A binder at this site on 6,7-dimethyl-8-ribityllumazine synthase faced a mixed chemical problem: covering nonpolar proline and phenylalanine surfaces while accommodating nearby glutamates and a lysine, whose charges are costly to bury without partners. The binder was a nanobody, altered by side-chain swaps, and each variant was compared with the incumbent, the best design so far. All structures and outcomes here were computed, and no affinity was measured.

The target sequence: MYNIAIVTSQFNEPVTHKLTAGAKDFFNQVSEKINVSDYFKVPGAVELPLFCSRLAKTKKYDAILMLGAVIYGETDHYDYVCQQVSYGCQQVALKYDIPVIFGILTCQTAELAFARVGGEKGNKGFSCAKALIETLDELALIE

The starting nanobody: EVQLVESGGGVVQPGGSLRLSCVASRILLSDSWTAWYRQTPGNQRDWLATILKSGTLNYADSVKGRFTVSRDNAKNTVYLQMNSLRPEDTALYYCRDERRQYWGQGTLVTVSS

The predicted pose of the binder on its target:
Amino acid sequence: MYNIAIVTSQFNEPVTHKLTAGAKDFFNQVSEKINVSDYFKVPGAVELPLFCSRLAKTKKYDAILMLGAVIYGETDHYDYVCQQVSYGCQQVALKYDIPVIFGILTCQTAELAFARVGGEKGNKGFSCAKALIETLDELALIE
Amino acid sequence: EVQLVESGGGVVQPGGSLRLSCVASRILLSDSWTAWYRQTPGNQRDWLATILKSGTLNYADSVKGRFTVSRDNAKNTVYLQMNSLRPEDTALYYCRDERRQYWGQGTLVTVSS
Repeated sequence: MYNIAIVTSQFNEPVTHKLTAGAKDFFNQVSEKINVSDYFKVPGAVELPLFCSRLAKTKKYDAILMLGAVIYGETDHYDYVCQQVSYGCQQVALKYDIPVIFGILTCQTAELAFARVGGEKGNKGFSCAKALIETLDELALIE
Repeated sequence: EVQLVESGGGVVQPGGSLRLSCVASRILLSDSWTAWYRQTPGNQRDWLATILKSGTLNYADSVKGRFTVSRDNAKNTVYLQMNSLRPEDTALYYCRDERRQYWGQGTLVTVSS
């Protein structure tokens, strides 16, 4: 049974609310595999890597799910934010040797973001939660 | 100066209905996406519903089926129709222009018998 941390950025809350709901839906479907699921919030996507690094350092969690949304035109530094969070996510995963799943939408419009949180493109939060469990299951086969 | 002004709040019995309005000045609500939030004392604002530039509607699960958002572009107004109100819906209700991140002042809704 796995201990999971879910960290959601609050920026673009209407989107990230639905991302978190999608992740919860998947974890409920596999509740027999989960011991603890702890939910945290940070102000924006750029705060995710540091917060997740602190969570990983506690050694309480087998994996971390990062959820967030960055929409072009809502920040002065769209590309910089996306690169910073993407790189930071991978750095935490490798440093602490646990899955850190990048569930952050980077979209040109709000319509594109909403299409991916229960719209015509499914729910990114759900699929990332699924990928997190599948990754943990595969890692358990190693040694 | 840019303003978002909510109105339509008041006191209502459980099971009742209210229609909130959010009127904008100096910006066009049709050029953005607009959301409704509510806040109880000591808590963060909770997202309720959104209308996108395209007119697409999204709702939080807690209000889906009871609340409806709509927009009248000619009046530069977004509405929140609230039906089947419960005591836990008592809150200060805000609209927000999400593209520009402007908040309204809020309108108080009290649901009590």

Numbering runs sequentially along each chain, without an antibody scheme. Initially, the binder's W33 in CDR1 and framework W47 lay against the target's P14 and its surroundings. CDR2 met a target helix bearing A110, E111 and F114, while Q101 in CDR3 touched the target's F11.

Swapping W to N at position 33 and Y to E at position 59 gave a far poorer predicted binder. W33 had covered the target's P14, I71, A110 and F114 and hydrogen-bonded to E74, while Y59 in CDR2 had made a backbone hydrogen bond with the target's K18. The variant had no reliable pose. Losing the broad indole ring was a plausible cause, though the swaps were not separated.

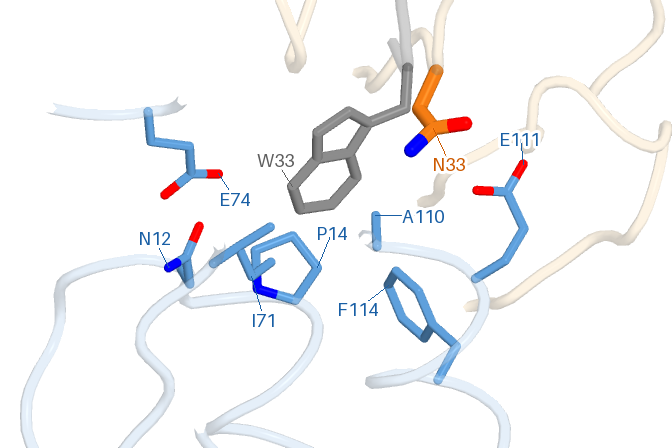
W to N at position 33, with the old side chain gray, the new one orange and target residues, including P14, E74 and F114, blue. Throughout, dashed lines are the polar contacts of just the one model drawn; only those that persist from model to model count as bonds in the text.

With R to S at position 99, in CDR3, the nanobody was a better predicted binder. Arginine had made no consistent contact, and serine only grazed the target's G73 and E74. Such light contact hardly explained the gain, although shedding a long, unengaged side chain may have helped. This variant became the incumbent.

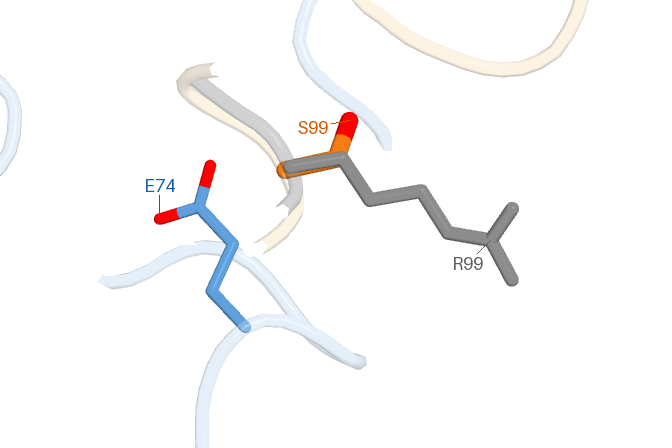
R to S at position 99, beside the target's E74.

T to I at position 50, in CDR2, produced a poorer predicted binder. Threonine had rested on the target's F114, and isoleucine reached P14 as well. However, W33 lost its contact with P14 and its hydrogen bond to E74, and the binder's K53 lost a backbone hydrogen bond to the target's E111. In this setting, the extra bulk apparently unsettled its neighbors.

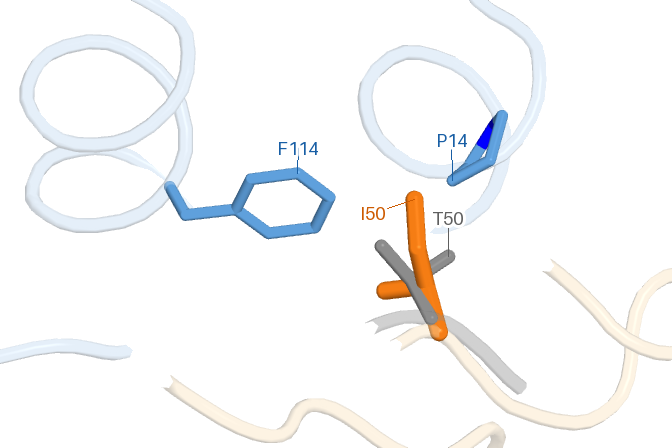
T to I at position 50, with the target's P14 and F114.

A poorer predicted binder also came from S to P at position 54, in CDR2. Serine had hydrogen-bonded to the target's E111 through both backbone and side chain. Proline, which has neither an amide hydrogen nor a hydroxyl to donate, merely lay against it. The bonds from the binder's K53 to E111 and from Q101 to the target's E74 backbone disappeared too.

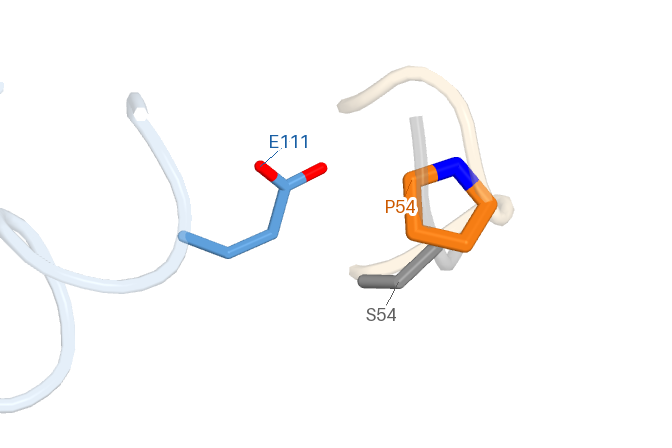
S to P at position 54, next to the target's E111.

Pairing L to I at position 52 with Y to R at position 59, both in CDR2, made a far poorer predicted binder. L52 had nestled against the target's A110, E111 and F114, whereas Y59 by now only brushed K18. No dependable pose emerged to show what changed, but arginine might have been repelled by that lysine.

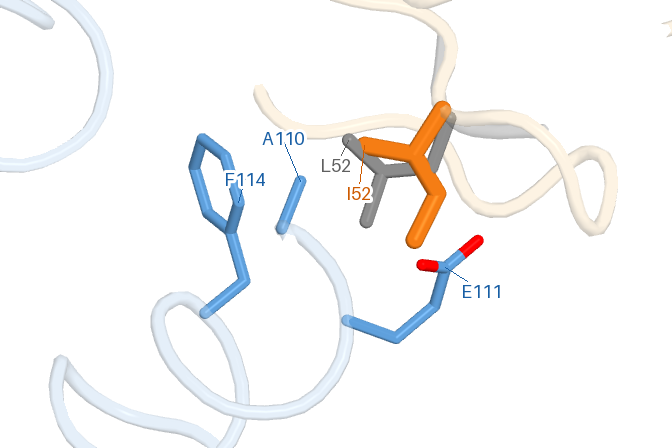
L to I at position 52, laid onto the earlier design's pose near the target's A110, E111 and F114.

The variant combining L to I at position 52 with Y to F at position 59 was a poorer predicted binder. Isoleucine kept the target's E111 and F114 but missed A110, and F59 made a backbone hydrogen bond with K18. The binder's W33 gained contact with the target's N12, while K53 and Q101 lost their hydrogen bonds. Since both variants carried I52, the previous one's steeper decline pointed to R59, at least in this pairing.

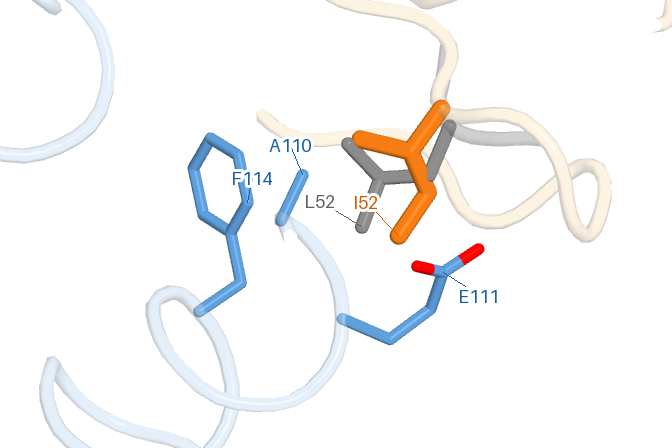
L to I at position 52, with the target's A110, E111 and F114.

L to T at position 52, together with S to E at position 99, yielded a poorer predicted binder. Threonine added a hydrogen bond to the target's E111 but gave up A110, and E99 skimmed G73 and E74 as serine had. Among other shifts, the binder's K53 lost its bond to E111, and Q44 lost one to the target's Q10. Either the shorter reach at 52 or a negative charge near E74 could have been responsible.

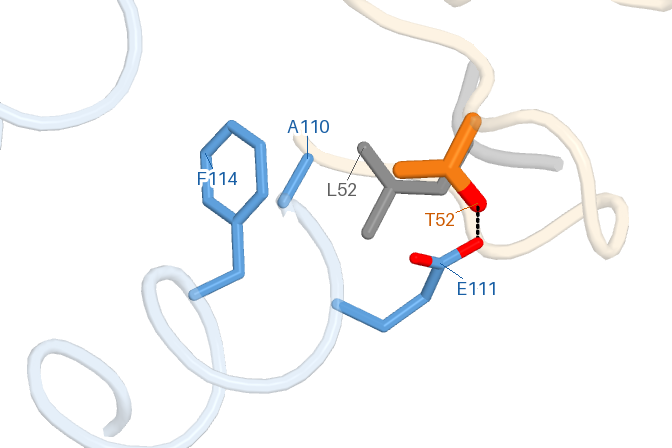
L to T at position 52, facing the target's A110, E111 and F114.

After T to Y at position 50, the design was a far poorer predicted binder. Threonine's contact with the target's F114 gave way to a complex with no trustworthy pose. The aromatic ring was probably too large for the space.

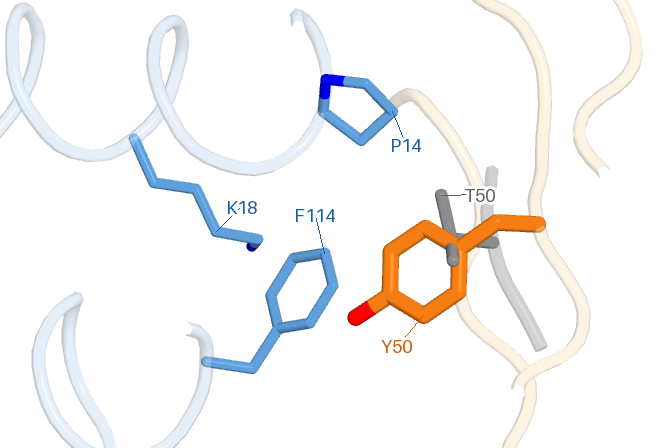
T to Y at position 50, among the target's P14, K18 and F114.

S to A at position 54 left a poorer predicted binder. Alanine scarcely reached the target's E111, serine's hydrogen bonds were gone, and the neighboring K53 lost its bond as well. Alanine retains the amide hydrogen that proline lacks, so the two results together suggested that the hydroxyl helped hold this loop against the glutamate.

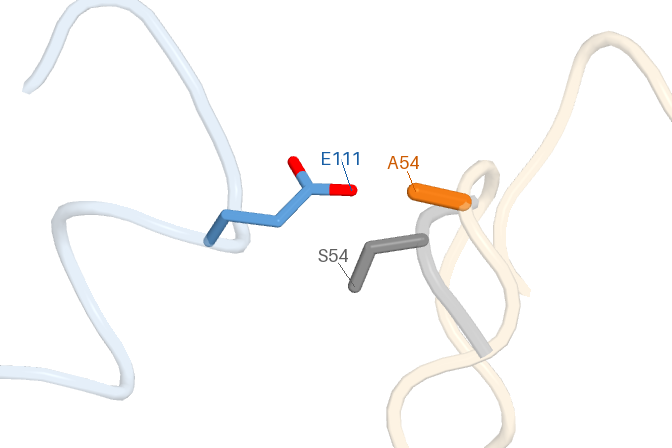
S to A at position 54, beside the target's E111.

Combining N to L at position 58, in CDR2, with S to N at position 99 resulted in a far poorer predicted binder. N58 had lain against the target's K18 and F114, and S99 had been at the edge of the interface. With no credible new pose, the contacts could not say which swap was costly.

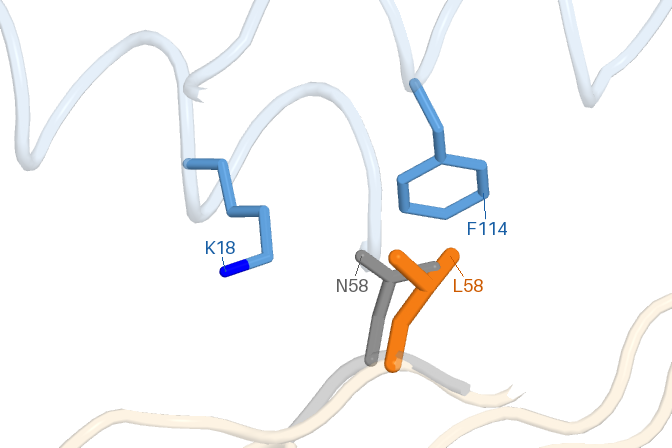
N to L at position 58, with the target's K18 and F114.

W to L at position 33 plus K to Y at position 53, in CDR2, made for a far poorer predicted binder. No convincing pose remained to replace tryptophan's broad contacts or K53's backbone bond to the target's E111. Leucine is nonpolar, but it is smaller than tryptophan and cannot donate a side-chain hydrogen bond to the target's E74. Tyrosine's share was unknown.

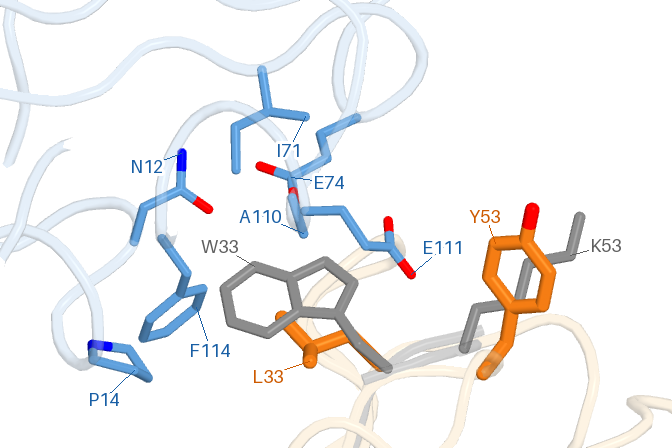
W to L at position 33 and K to Y at position 53, laid onto the earlier design's pose near the target's P14, E74, E111 and F114.

On its own, W to V at position 33 gave a far poorer predicted binder. Tryptophan had spanned the target's P14, I71, A110 and F114, and with valine the pose was uncertain. This swap isolated position 33, suggesting that nonpolar character could not replace the indole's reach and its bond to E74.

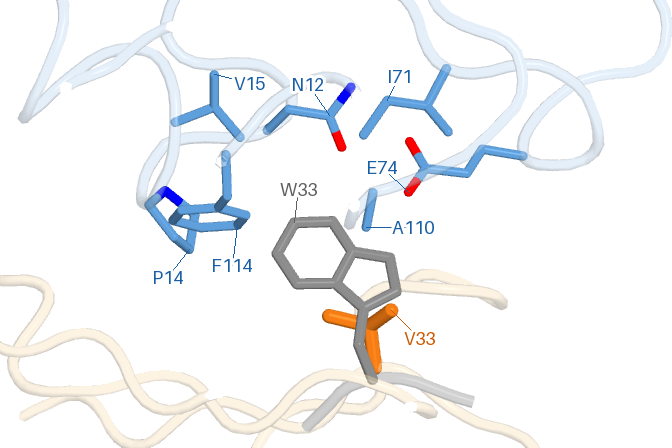
W to V at position 33, laid onto the earlier design's pose near the target's P14, I71, E74 and F114.

Swapping S to G at position 32, in CDR1, and E to M at position 98, in CDR3, produced a better predicted binder. Neither residue at 32 made lasting contact, and methionine, like glutamate, lay on the target's P14. The binder's T50 shifted from F114 to P14, W47 left the target's E13, and Q44 lost its bond to Q10. An uncharged side chain may have suited the proline ring better, or glycine may have relaxed CDR1. Both swaps entered the incumbent.

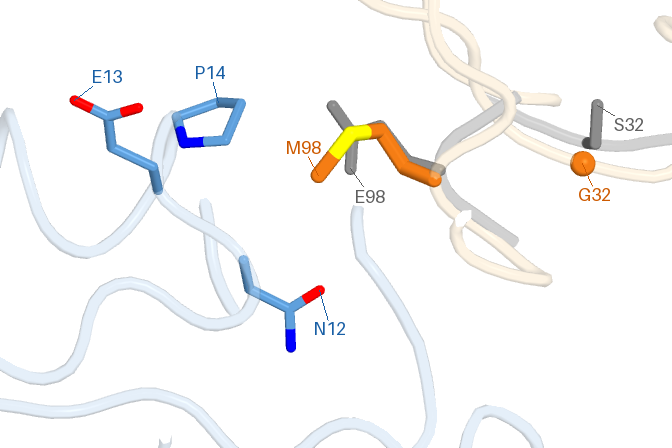
E to M at position 98 and S to G at position 32, with the target's N12, E13 and P14.

T to I at position 50, now with N to V at position 58, gave a better predicted binder. Isoleucine bridged the target's P14 and F114, where threonine had touched only P14. Valine kept asparagine's contact with F114 but released K18, and the binder's W47 traded packing against the target's H17 for a hydrogen bond. Because I50 had fared worse earlier, its effect seemed to depend on V58, the swaps at 32 and 98, or both. The pair was carried forward.

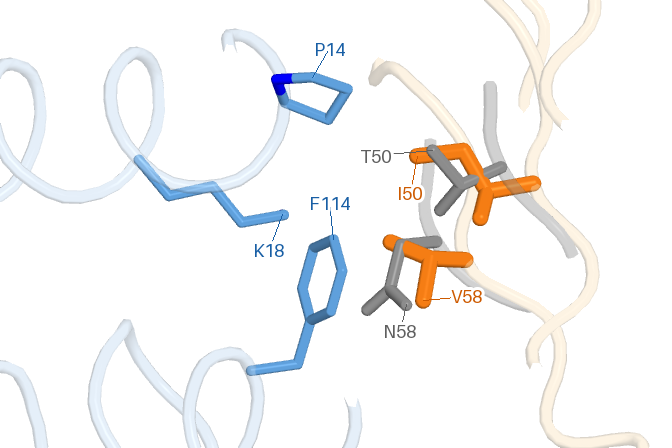
T to I at position 50 and N to V at position 58, with the target's P14, K18 and F114.

A far poorer predicted binder followed from W to V at position 33 with S to R at position 54. Valine only grazed the target's A110, losing tryptophan's contact with F114 and bond to E74. Arginine kept just a backbone bond to the target's E111, despite their opposite charges. V33 alone had already been costly, so arginine's part remained unclear.

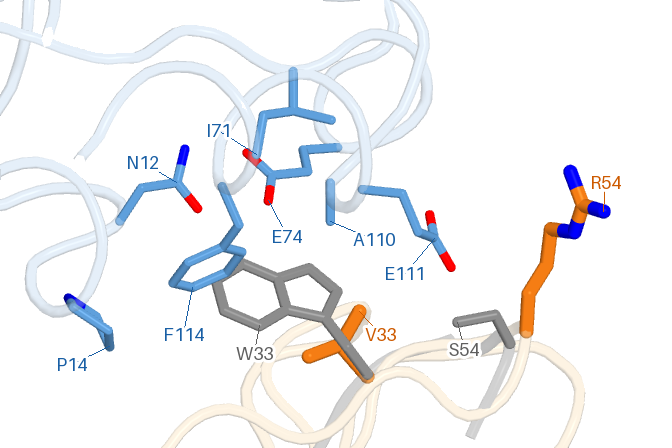
W to V at position 33 and S to R at position 54, near the target's E74, A110, E111 and F114.

The best design overall carried G32, I50, V58, M98 and S99. It was a far better predicted binder than the start, with a confidently modelled interface.

Its sequence: EVQLVESGGGVVQPGGSLRLSCVASRILLSDGWTAWYRQTPGNQRDWLAIILKSGTLVYADSVKGRFTVSRDNAKNTVYLQMNSLRPEDTALYYCRDMSRQYWGQGTLVTVSS

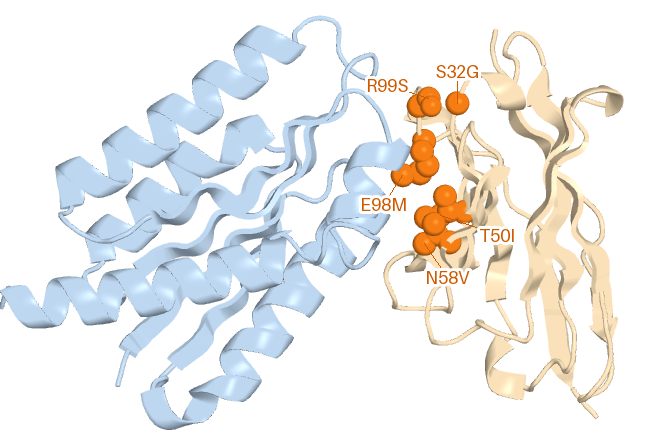
The whole final complex, with the target pale blue, the binder pale orange and side chains that differ from the start as orange spheres.

For this target, the predictions favored tryptophan at binder position 33, covering the target's A110 and F114 while bonding to E74, and serine's small hydroxyl side chain at 54, holding E111 alongside the backbone of K53. Leucine at 52 reached A110, which the branched alternatives I and T missed in their posed variants. Nonpolar I50, V58 and M98 covered the target's P14 and F114, though each was favored only in combination. The binder's W47 and Q101 also contributed contacts but were never varied, and small serine was preferred to arginine at 99. The predictions argued against shrinking W33, removing the hydroxyl at 54, placing tyrosine at 50 and, more tentatively, introducing a charge at 59.